# Reshaping a Minibinder Against a PAZ Domain-Containing Protein, One Swap at a Time

The target is a PAZ domain-containing protein from *Caenorhabditis remanei*; the chain used here may be one domain of it.

Target sequence: MNNSESLRHFLNRECPRWDLRNNIPLVNDRLASFGNLSVSFLHRPQRDPILGRIVIERFNAMDAYFWYRRCKKWMSIEDYFLVHYGYDVRYPKGYVCRLLPAEYKEADCEVGSDNLFPLEVLLINH

Starting binder, the first template: MSFLEEVFSFEDPDFVELPYSQFSKEDLKEFKELMEELGDKDLSPERKEEVFQEIRIILFNNGLYPFLKNFVKKIKEKGVVAN

Predicted starting complex, target first:
Amino acid sequence: MNNSESLRHFLNRECPRWDLRNNIPLVNDRLASFGNLSVSFLHRPQRDPILGRIVIERFNAMDAYFWYRRCKKWMSIEDYFLVHYGYDVRYPKGYVCRLLPAEYKEADCEVGSDNLFPLEVLLINH
Amino acid sequence: MSFLEEVFSFEDPDFVELPYSQFSKEDLKEFKELMEELGDKDLSPERKEEVFQEIRIILFNNGLYPFLKNFVKKIKEKGVVAN
Repeated sequence: MNNSESLRHFLNRECPRWDLRNNIPLVNDRLASFGNLSVSFLHRPQRDPILGRIVIERFNAMDAYFWYRRCKKWMSIEDYFLVHYGYDVRYPKGYVCRLLPAEYKEADCEVGSDNLFPLEVLLINH
Repeated sequence: MSFLEEVFSFEDPDFVELPYSQFSKEDLKEFKELMEELGDKDLSPERKEEVFQEIRIILFNNGLYPFLKNFVKKIKEKGVVAN
């Protein structure tokens, strides 16, 4: 049985009031203190976990845009997850997280959508 | 075409029929070919996911957002692809 919990539950336990916008810098300092975490994803349940650091961004899945080559359009994170992954974001006004992988040389992602995730899709493995 | 009718026919009164006239000619041809490919019971799980992704792109590019959301929902309900 895997011991995993959503990032939301992890933050509720480790960082009270983490969702207040003014607290995000302190929450990110706290997250950095945990170092690399083992992370799984709700939108990719069959992929292996990755080790990395989590940074919470102050923008939402519906507000963050990036260029998506396949559609030749600027797409929100919300739209990207729907189109690319077939994942319908439940909380489009929720924060977006950046995942900084521990071993970036082999799993390097381009800056943009590949390292940005709705907070709701992140699972912490223990 | 039963799969196509199942996904796009209606349990929701707002979606009576897929509006084929809203597709570009090229996209409609590709959409129909992709839907026919899904009828192949020997299709690999990897190819199924590629086909689903292509369909989602076509629906998005043609502004068919309610149908895109319904397609995603129906695929999840059927358990066709667990990705």

Everything below, structures and outcomes alike, is computed rather than measured: the outcomes are a model's predictions of binding, judged from the interfaces it builds.

## Glu54→Arg, Asn61→Ser, Leu68→Asn and Lys69→Ile

The first candidate carried four swaps, two on the binder's helix 3 (Glu54→Arg, Asn61→Ser) and two on helix 4 (Leu68→Asn, Lys69→Ile). Its predicted affinity was far lower than the template's, so none was kept.

In the template, Leu68 rested against the target's Leu82, while Lys69 touched Leu82 and paired its charge with target Asp88. Asn61 sat against target Cys71, and Glu54 only grazed target Arg70. With all four changed, the model could no longer place the binder with confidence. Isoleucine has no charge to offer Asp88, which probably contributed, but the four effects cannot be separated.

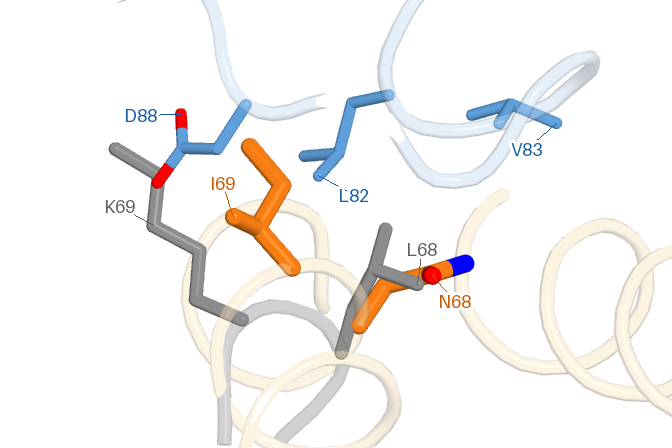
Close-up of Lys69→Ile and Leu68→Asn laid onto the template's pose, with the old side chains in gray, the new ones in orange and target residues Leu82, Val83 and Asp88 in blue. Throughout, dashed lines are the polar contacts of just the one model drawn; the text follows the consensus of the predictions, so the two can differ.

## Arg56→Leu

The next candidate made one swap, Arg56→Leu, in the middle of helix 3. It was expected to hurt binding, by a plain margin, and the template stood.

Arg56 had been doing two jobs: its side chain hydrogen-bonded to the backbone of target Val83 and His84, and it also lay against Val83 and Gly86. Leucine is greasy enough for the second job but cannot form side-chain hydrogen bonds. That is the likely reason for the loss, although no reliable pose emerged in which to check it.

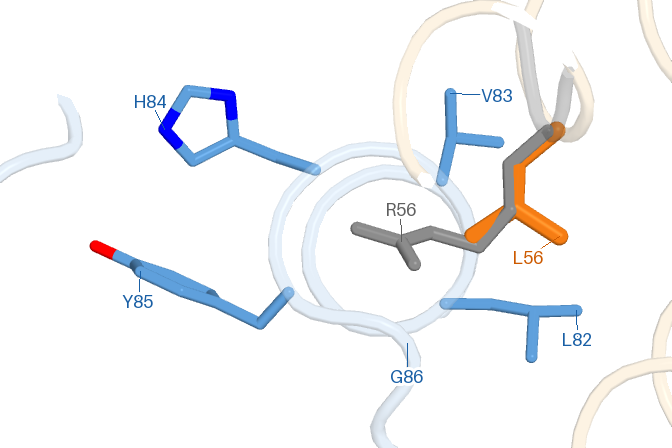
Close-up of Arg56→Leu beside target residues Leu82, Val83, His84, Tyr85 and Gly86.

## Phe15→Tyr and Phe60→Tyr

Two phenylalanines became tyrosines: Phe15→Tyr in a loop and Phe60→Tyr on helix 3. Predicted affinity was higher, and both swaps entered the template.

Phe60 had nestled against target Met75, Asp79 and Val83. Tyr60 kept all three contacts and added a hydrogen bond to Asp79. Position 15 had no steady contact with the target before or after. The new hydrogen bond is a plausible source of the gain, but with two swaps made together, the credit cannot yet be assigned.

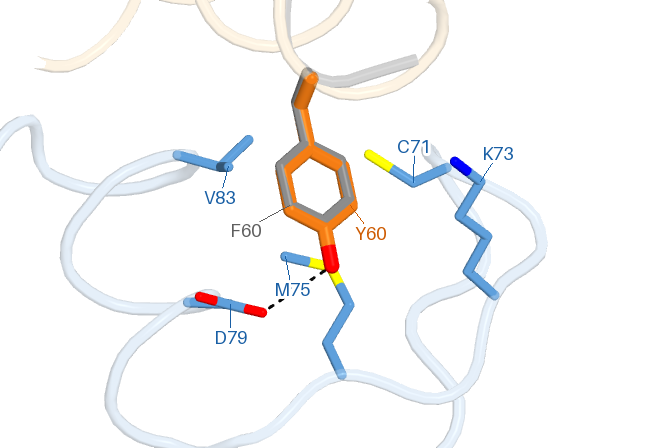
Close-up of Phe60→Tyr among target residues Cys71, Lys73, Met75, Asp79 and Val83.

## Glu54→Lys, Arg56→Gly, Leu68→Lys and Asn83→Arg

This candidate combined Glu54→Lys and Arg56→Gly on helix 3, Leu68→Lys on helix 4 and Asn83→Arg at the binder's tail end. The combination was expected to hurt badly, and all four swaps were dropped.

In the updated template, Arg56 also hydrogen-bonded to the backbone of target Leu82, alongside Val83 and His84. Glycine has no side chain with which to replace any of that. Leu68 still covered target Leu82, whereas Glu54 and Asn83 made only marginal contact with target Arg70 and Gln46. The model lost its grip on the binding pose, and losing the arginine side chain is one likely contributor among four.

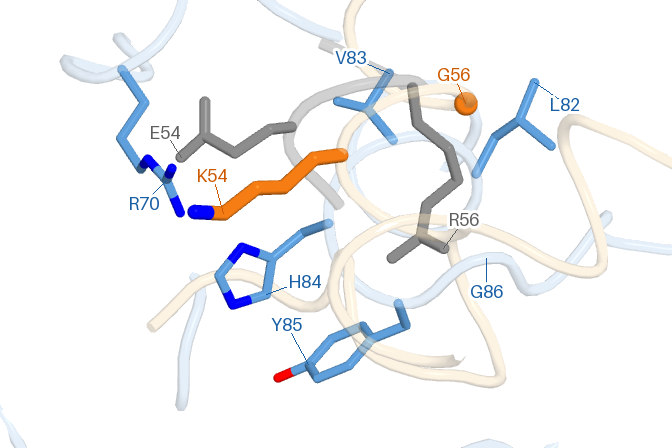
Close-up of Arg56→Gly and Glu54→Lys laid onto the template's pose, near target residues Arg70, Leu82, Val83, His84, Tyr85 and Gly86.

## Arg56→His, Asn61→Thr, Tyr65→Gln and Lys69→Ser

Four more swaps came together: Arg56→His and Asn61→Thr on helix 3, then Tyr65→Gln and Lys69→Ser on helix 4. Predicted affinity dropped steeply, and the template was left unchanged.

Two of the lost residues had been working hard. Arg56 held the backbone of target Leu82, Val83 and His84, and Lys69 formed a salt bridge with target Asp88. Asn61 had touched target Cys71, while Tyr65 had no steady partner. Serine is small and neutral, so it could not keep the charge pairing; that may explain part of the damage. No dependable pose was left to show more.

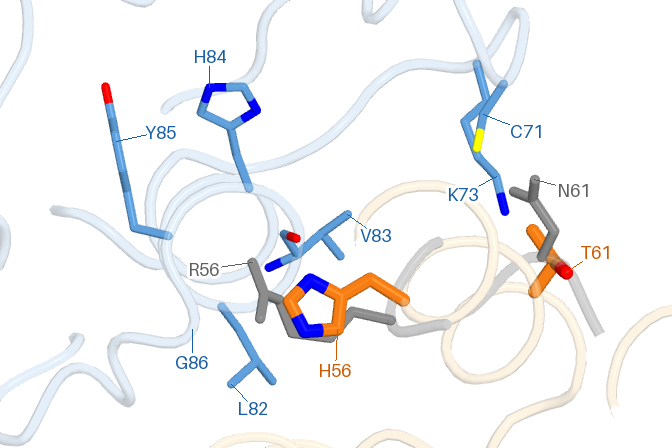
Close-up of Arg56→His and Asn61→Thr, with target residues Cys71, Lys73, Leu82, Val83, His84, Tyr85 and Gly86.

## Ile57→Thr and Lys69→Tyr

Here Ile57→Thr on helix 3 was paired with Lys69→Tyr on helix 4. The pair was expected to do serious harm, so neither swap was carried forward.

Ile57 had sat against target Arg70 and Cys71, and Lys69 had combined contact with target Leu82 and a salt bridge to Asp88. Threonine is smaller and more polar than isoleucine; tyrosine is large, but lacks lysine's positive charge. Either change could have weakened the interface, and the model gave no trustworthy pose to tell them apart.

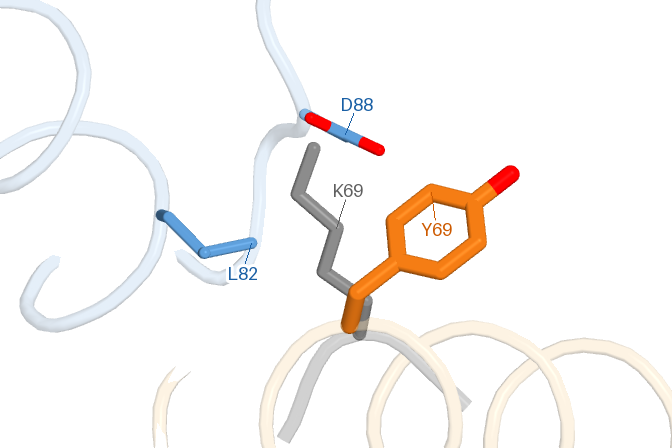
Close-up of Lys69→Tyr laid onto the template's pose, facing target residues Leu82 and Asp88.

## Leu68→Arg and Lys69→Leu

Two neighbors on helix 4 changed together, Leu68→Arg and Lys69→Leu. This candidate's predicted affinity was far below the template's, and both original residues stayed.

The swaps nearly exchanged the character of the two positions. In the template, greasy Leu68 met target Leu82, and charged Lys69 reached target Asp88. Afterward the positive charge sat one residue earlier, and the binding pose was no longer predicted with confidence. The inference is that a positive charge at 68 does not stand in for one at 69, though the pair was tested only as a unit.

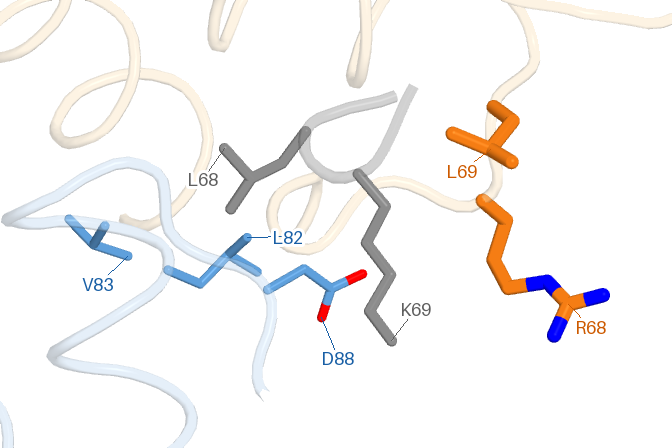
Close-up of Lys69→Leu and Leu68→Arg laid onto the template's pose, with target residues Leu82, Val83 and Asp88.

## Leu68→Asp

This candidate changed Leu68→Asp and nothing else. On its own, the swap was expected to hurt severely, and the template kept its leucine.

Leu68 had one recorded partner, the target's Leu82. Aspartate is smaller, charged and water-loving, a poor match for a greasy leucine. That mismatch probably explains the large loss, and the model found no convincing way to dock the changed binder. With no companion swaps, this is clear predicted evidence against an acid at position 68.

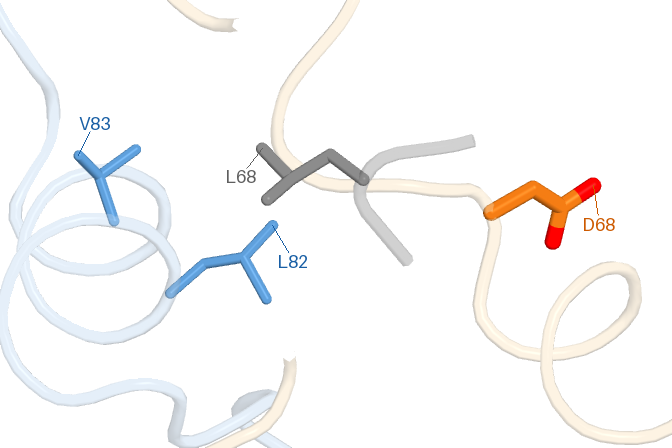
Close-up of Leu68→Asp laid onto the template's pose, beside target residues Leu82 and Val83.

## Arg56→Asn and Tyr60→Glu

Two helix 3 residues were swapped, Arg56→Asn and Tyr60→Glu. Predicted affinity was much lower, and neither swap survived.

Arg56 had supplied its hydrogen bonds to the target backbone at Leu82, Val83 and His84. Tyr60 had lain against target Met75, Asp79 and Val83 while hydrogen-bonding to Asp79. Glutamate trades an aromatic ring for a negative charge near the equally negative Asp79, so repulsion is a reasonable suspicion. Asparagine is also shorter than arginine, and the shares of the two swaps remain unknown.

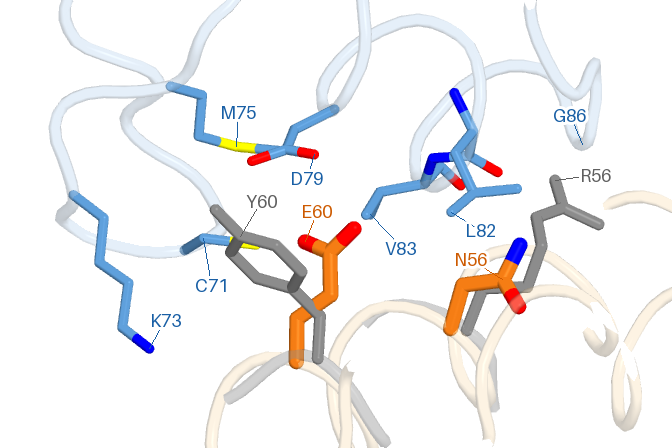
Close-up of Arg56→Asn and Tyr60→Glu laid onto the template's pose, near target residues Cys71, Lys73, Met75, Asp79, Leu82, Val83 and Gly86.

## Glu54→Asp, Arg56→Phe, Asn61→His and Leu68→Val

This set joined Glu54→Asp, Arg56→Phe and Asn61→His on helix 3 with Leu68→Val on helix 4. The outcome was a large predicted loss, and the template went on without them.

Some of these swaps were mild: aspartate keeps glutamate's charge, and valine keeps leucine's greasy nature. Arg56→Phe was more drastic, since phenylalanine's side chain cannot hydrogen-bond to the target backbone as Arg56 had done at Leu82, Val83 and His84. It is a natural suspect, but the binder's placement became uncertain and the four swaps were never separated.

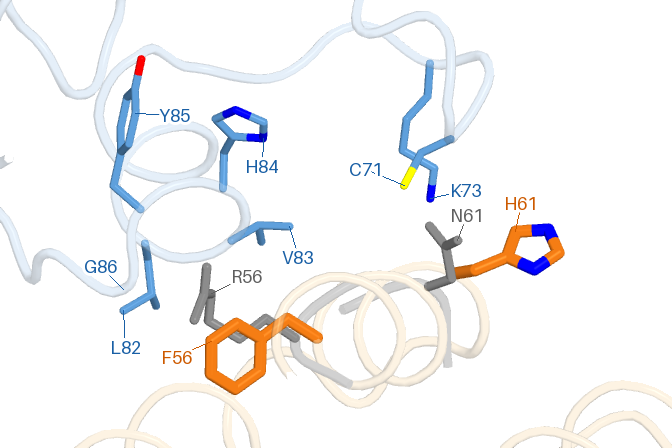
Close-up of Arg56→Phe and Asn61→His, with target residues Cys71, Lys73, Leu82, Val83, His84, Tyr85 and Gly86.

## Glu54→Arg, Tyr60→Phe, Leu68→Ile and Val72→Ala

The swaps were Glu54→Arg and Tyr60→Phe on helix 3, with Leu68→Ile and Val72→Ala on helix 4. Together they were expected to hurt greatly, and the template did not change.

This time a pose could be read. Phe60 lost the hydrogen bond to target Asp79 but lay against Cys71, Lys73, Met75 and Val83. Ile68 still covered target Leu82. Ala72, however, only brushed Leu82 and Gly86, where Val72 had made fuller contact, and Arg54 had no steady partner. Alanine's smaller size probably thinned the packing, but the contacts do not show how much each swap cost.

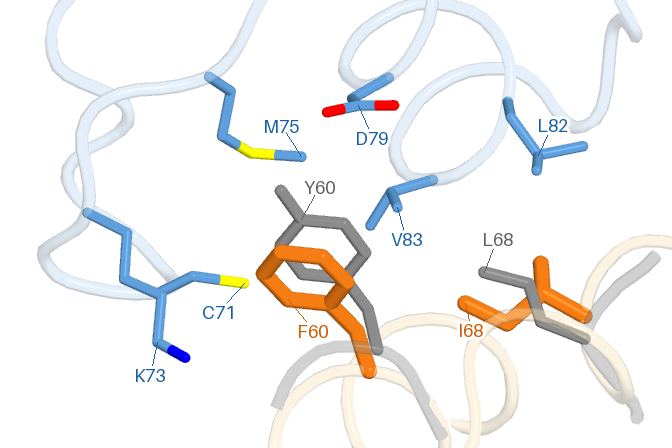
Close-up of Tyr60→Phe and Leu68→Ile, with target residues Cys71, Lys73, Met75, Asp79, Leu82 and Val83.

## Ala82→Thr

A lone swap, Ala82→Thr, tested the loop at the binder's tail end. Predicted affinity was essentially unchanged, so the template kept alanine.

The binder's Ala82 had only skimmed target Gln46, and Thr82 had no steady contact at all. With so little at stake in either version, a flat result is unsurprising. This position appears to lie at the margin of the interface.

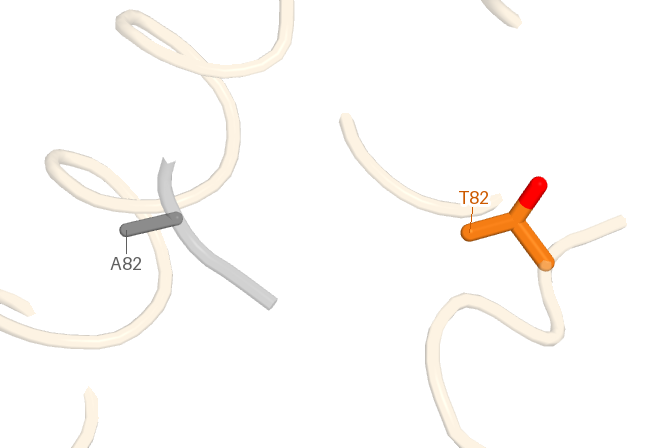
Close-up of Ala82→Thr, with the old binder laid onto the new pose and no target residue near enough to be drawn.

## Asn61→Arg and Val72→Pro

One swap fell on each binding helix: Asn61→Arg on helix 3 and Val72→Pro on helix 4. The candidate was predicted to bind far less well, and both swaps were rejected.

Asn61 had touched target Cys71, and Val72 had rested on target Leu82 and Gly86. Arginine is much bulkier than asparagine and adds charge, while proline tends to disrupt helices. The proline may have disturbed the helix that presents several contacts, but the model offered no firm pose, and the swaps were not tried apart.

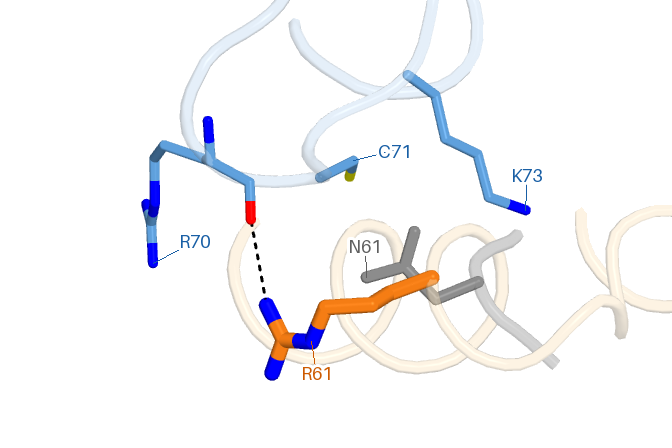
Close-up of Asn61→Arg beside target residues Arg70, Cys71 and Lys73.

## Arg56→Trp and Val81→Thr

Arg56→Trp on helix 3 was joined by Val81→Thr in the tail loop. A large drop in predicted affinity followed, and the template retained Arg56 and Val81.

Val81 had made only faint contact with target Gln46. Arg56 had much more to lose: its side-chain hydrogen bonds to the backbone of target Leu82, Val83 and His84, plus contact with Val83 and Gly86. Tryptophan is big and aromatic but has no positive charge, and its bulk may not have suited the site. The binding pose became unreliable, so this stays an inference.

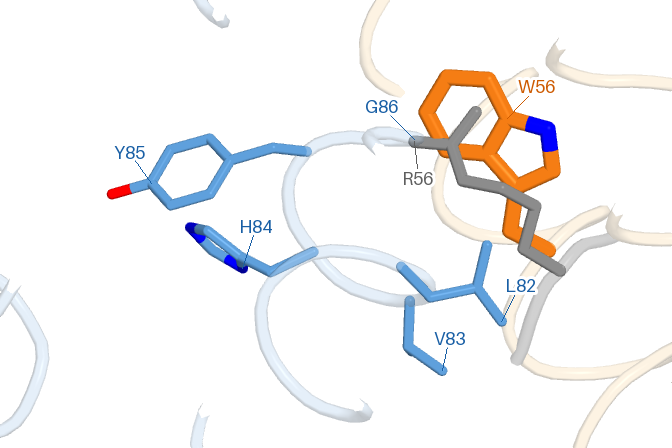
Close-up of Arg56→Trp, with target residues Leu82, Val83, His84, Tyr85 and Gly86.

## Tyr60→Phe

This candidate returned a single helix 3 residue to its original identity, Tyr60→Phe. Predicted affinity was about level with the template's, and tyrosine was retained.

Phe60 gave up the hydrogen bond to target Asp79 but still touched Asp79, Met75 and Val83, and it gained contact with Cys71 and Lys73. The extra contact may have offset the missing hydrogen bond. The result also tempers the earlier lesson: the gain from the two tyrosines cannot simply be credited to Tyr60. The aromatic ring seems to matter more here than the hydroxyl.

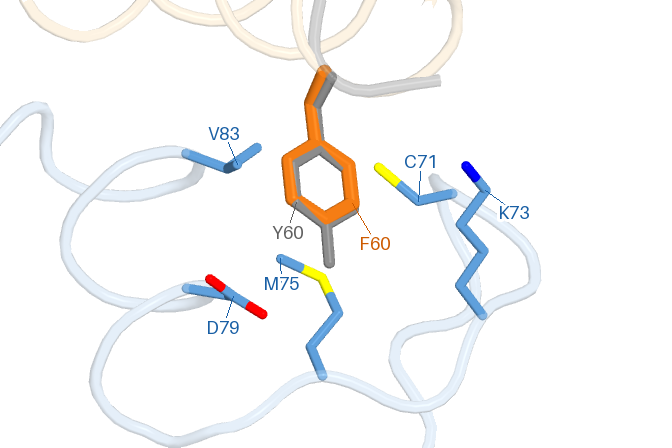
Close-up of Tyr60→Phe among target residues Cys71, Lys73, Met75, Asp79 and Val83.

## Phe10→Lys

In a loop of the binder, Phe10→Lys was tried alone. It was expected to help, and Lys10 joined the template.

Neither phenylalanine nor lysine had a steady contact with the target, so the contacts do not explain the improvement. The swap replaced a greasy aromatic residue with a charged one, but how that reached the predicted interface is unclear.

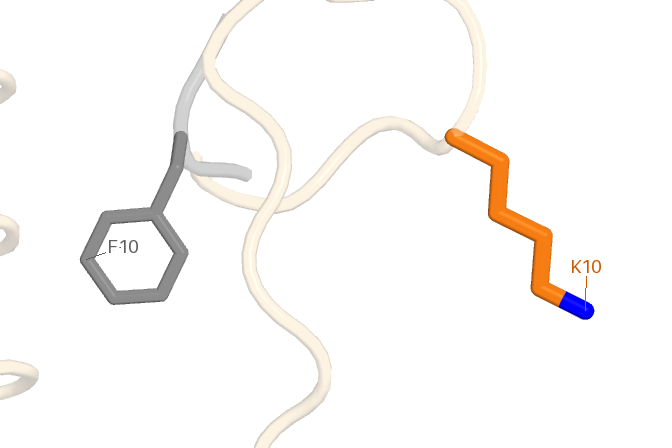
Close-up of Phe10→Lys, with the old binder laid onto the new pose and no target residue near enough to be drawn.

## Met1→Ser, Glu5→Asp, Leu64→Ala and Tyr65→Arg

Four swaps arrived together: Met1→Ser at the start of the chain, Glu5→Asp on helix 1, and Leu64→Ala and Tyr65→Arg on helix 4. Predicted affinity was higher again, and all four were adopted.

Only position 65 acquired a new partner. Tyr65 had no steady contact, whereas Arg65 formed salt bridges with target Glu78 and Asp79. Opposite charges make this a plausible source of the gain. The other three swapped residues touched nothing steadily before or after, yet their influence cannot be excluded. Elsewhere, Asn61 gained contact with target Cys71, while Arg56 lost its hydrogen bond to the Leu82 backbone.

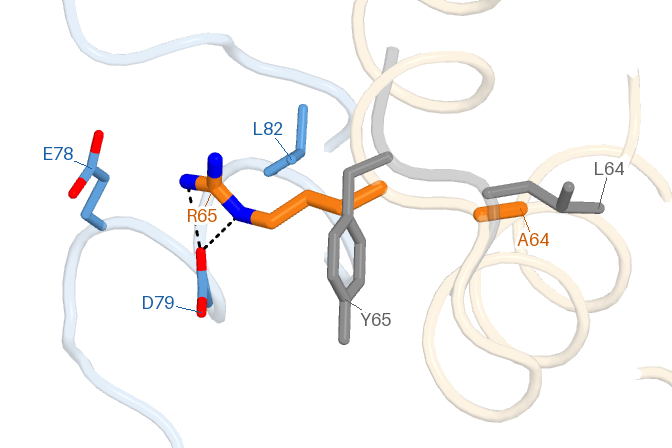
Close-up of Tyr65→Arg and Leu64→Ala, with target residues Glu78, Asp79 and Leu82.

## Leu68→Pro

The last candidate made one swap on helix 4, Leu68→Pro. It was expected to hurt severely, and the template remained as it was.

Leu68 had again been resting on target Leu82. Proline is nonpolar, so lost greasiness is not the obvious problem; its tendency to break helices is a likelier one. The model could not settle on a pose for the changed binder.

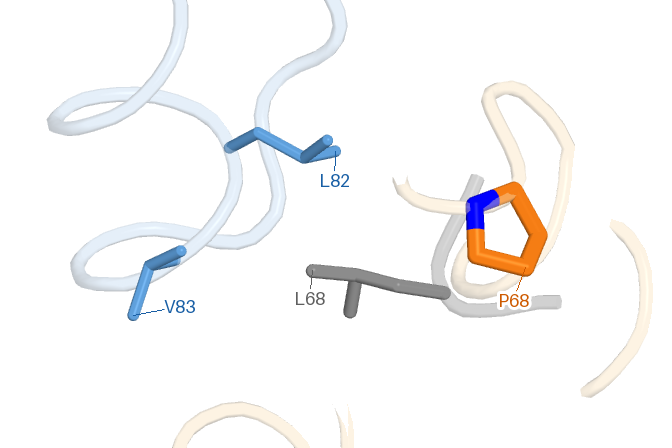
Close-up of Leu68→Pro beside target residues Leu82 and Val83.

## The final template

The best design overall was the template holding Ser1, Asp5, Lys10, Tyr15, Tyr60, Ala64 and Arg65. Its predicted affinity was far higher than the starting binder's, and its interface was modelled with confidence.

Final sequence: SSFLDEVFSKEDPDYVELPYSQFSKEDLKEFKELMEELGDKDLSPERKEEVFQEIRIILYNNGARPFLKNFVKKIKEKGVVAN

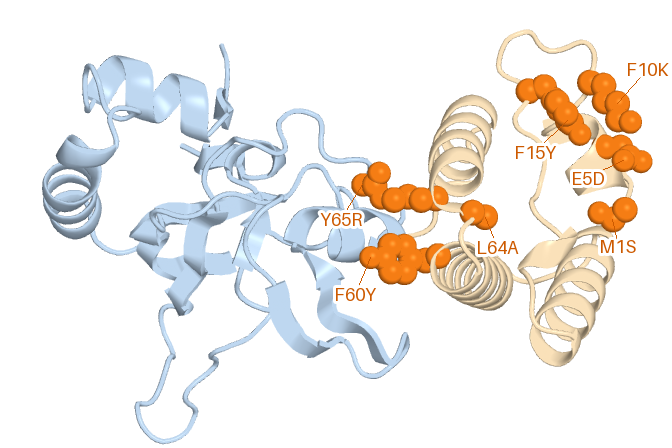
The whole final complex, with the target in pale blue, the binder in pale orange and the side chains that differ from the start as orange spheres.

## What this target wants from a binder

The predictions favor a binder that presents two helices, each mixing greasy contact with well-placed polar groups.

On helix 3, they favor arginine at 56, where its side chain reaches the target backbone around Val83 and His84. Leucine alone was worse there, and glycine, histidine, asparagine, phenylalanine and tryptophan all appeared in losing combinations. At 60, they favor an aromatic residue: tyrosine and phenylalanine were nearly equal, while glutamate failed alongside another swap. Ile57 supplies greasy contact near target Arg70, Cys71 and Val83, and Asn61 sits by Cys71 and Lys73; evidence for keeping both comes only from combinations. Gln53, which hydrogen-bonds to target Arg70 and His84, was never tested. Glu54 forms a salt bridge with Arg70 in the final model, which makes an acid there sensible but unproven.

On helix 4, they favor leucine at 68 against target Leu82. Aspartate and proline each failed alone, so charge and helix breakers both look risky. Lysine at 69 suits target Asp88; every replacement removed its positive charge and lost, though always in company. Val72 adds contact with Leu82 and Gly86, and its replacements also lost only in combinations. Arginine at 65 looks well matched to the acidic pair Glu78 and Asp79, with the caution that it arrived alongside three other swaps.

Away from these helices, the predictions leave more freedom. Ala82→Thr changed little, and Phe10→Lys helped without touching the target, a reminder that the visible contacts do not account for everything.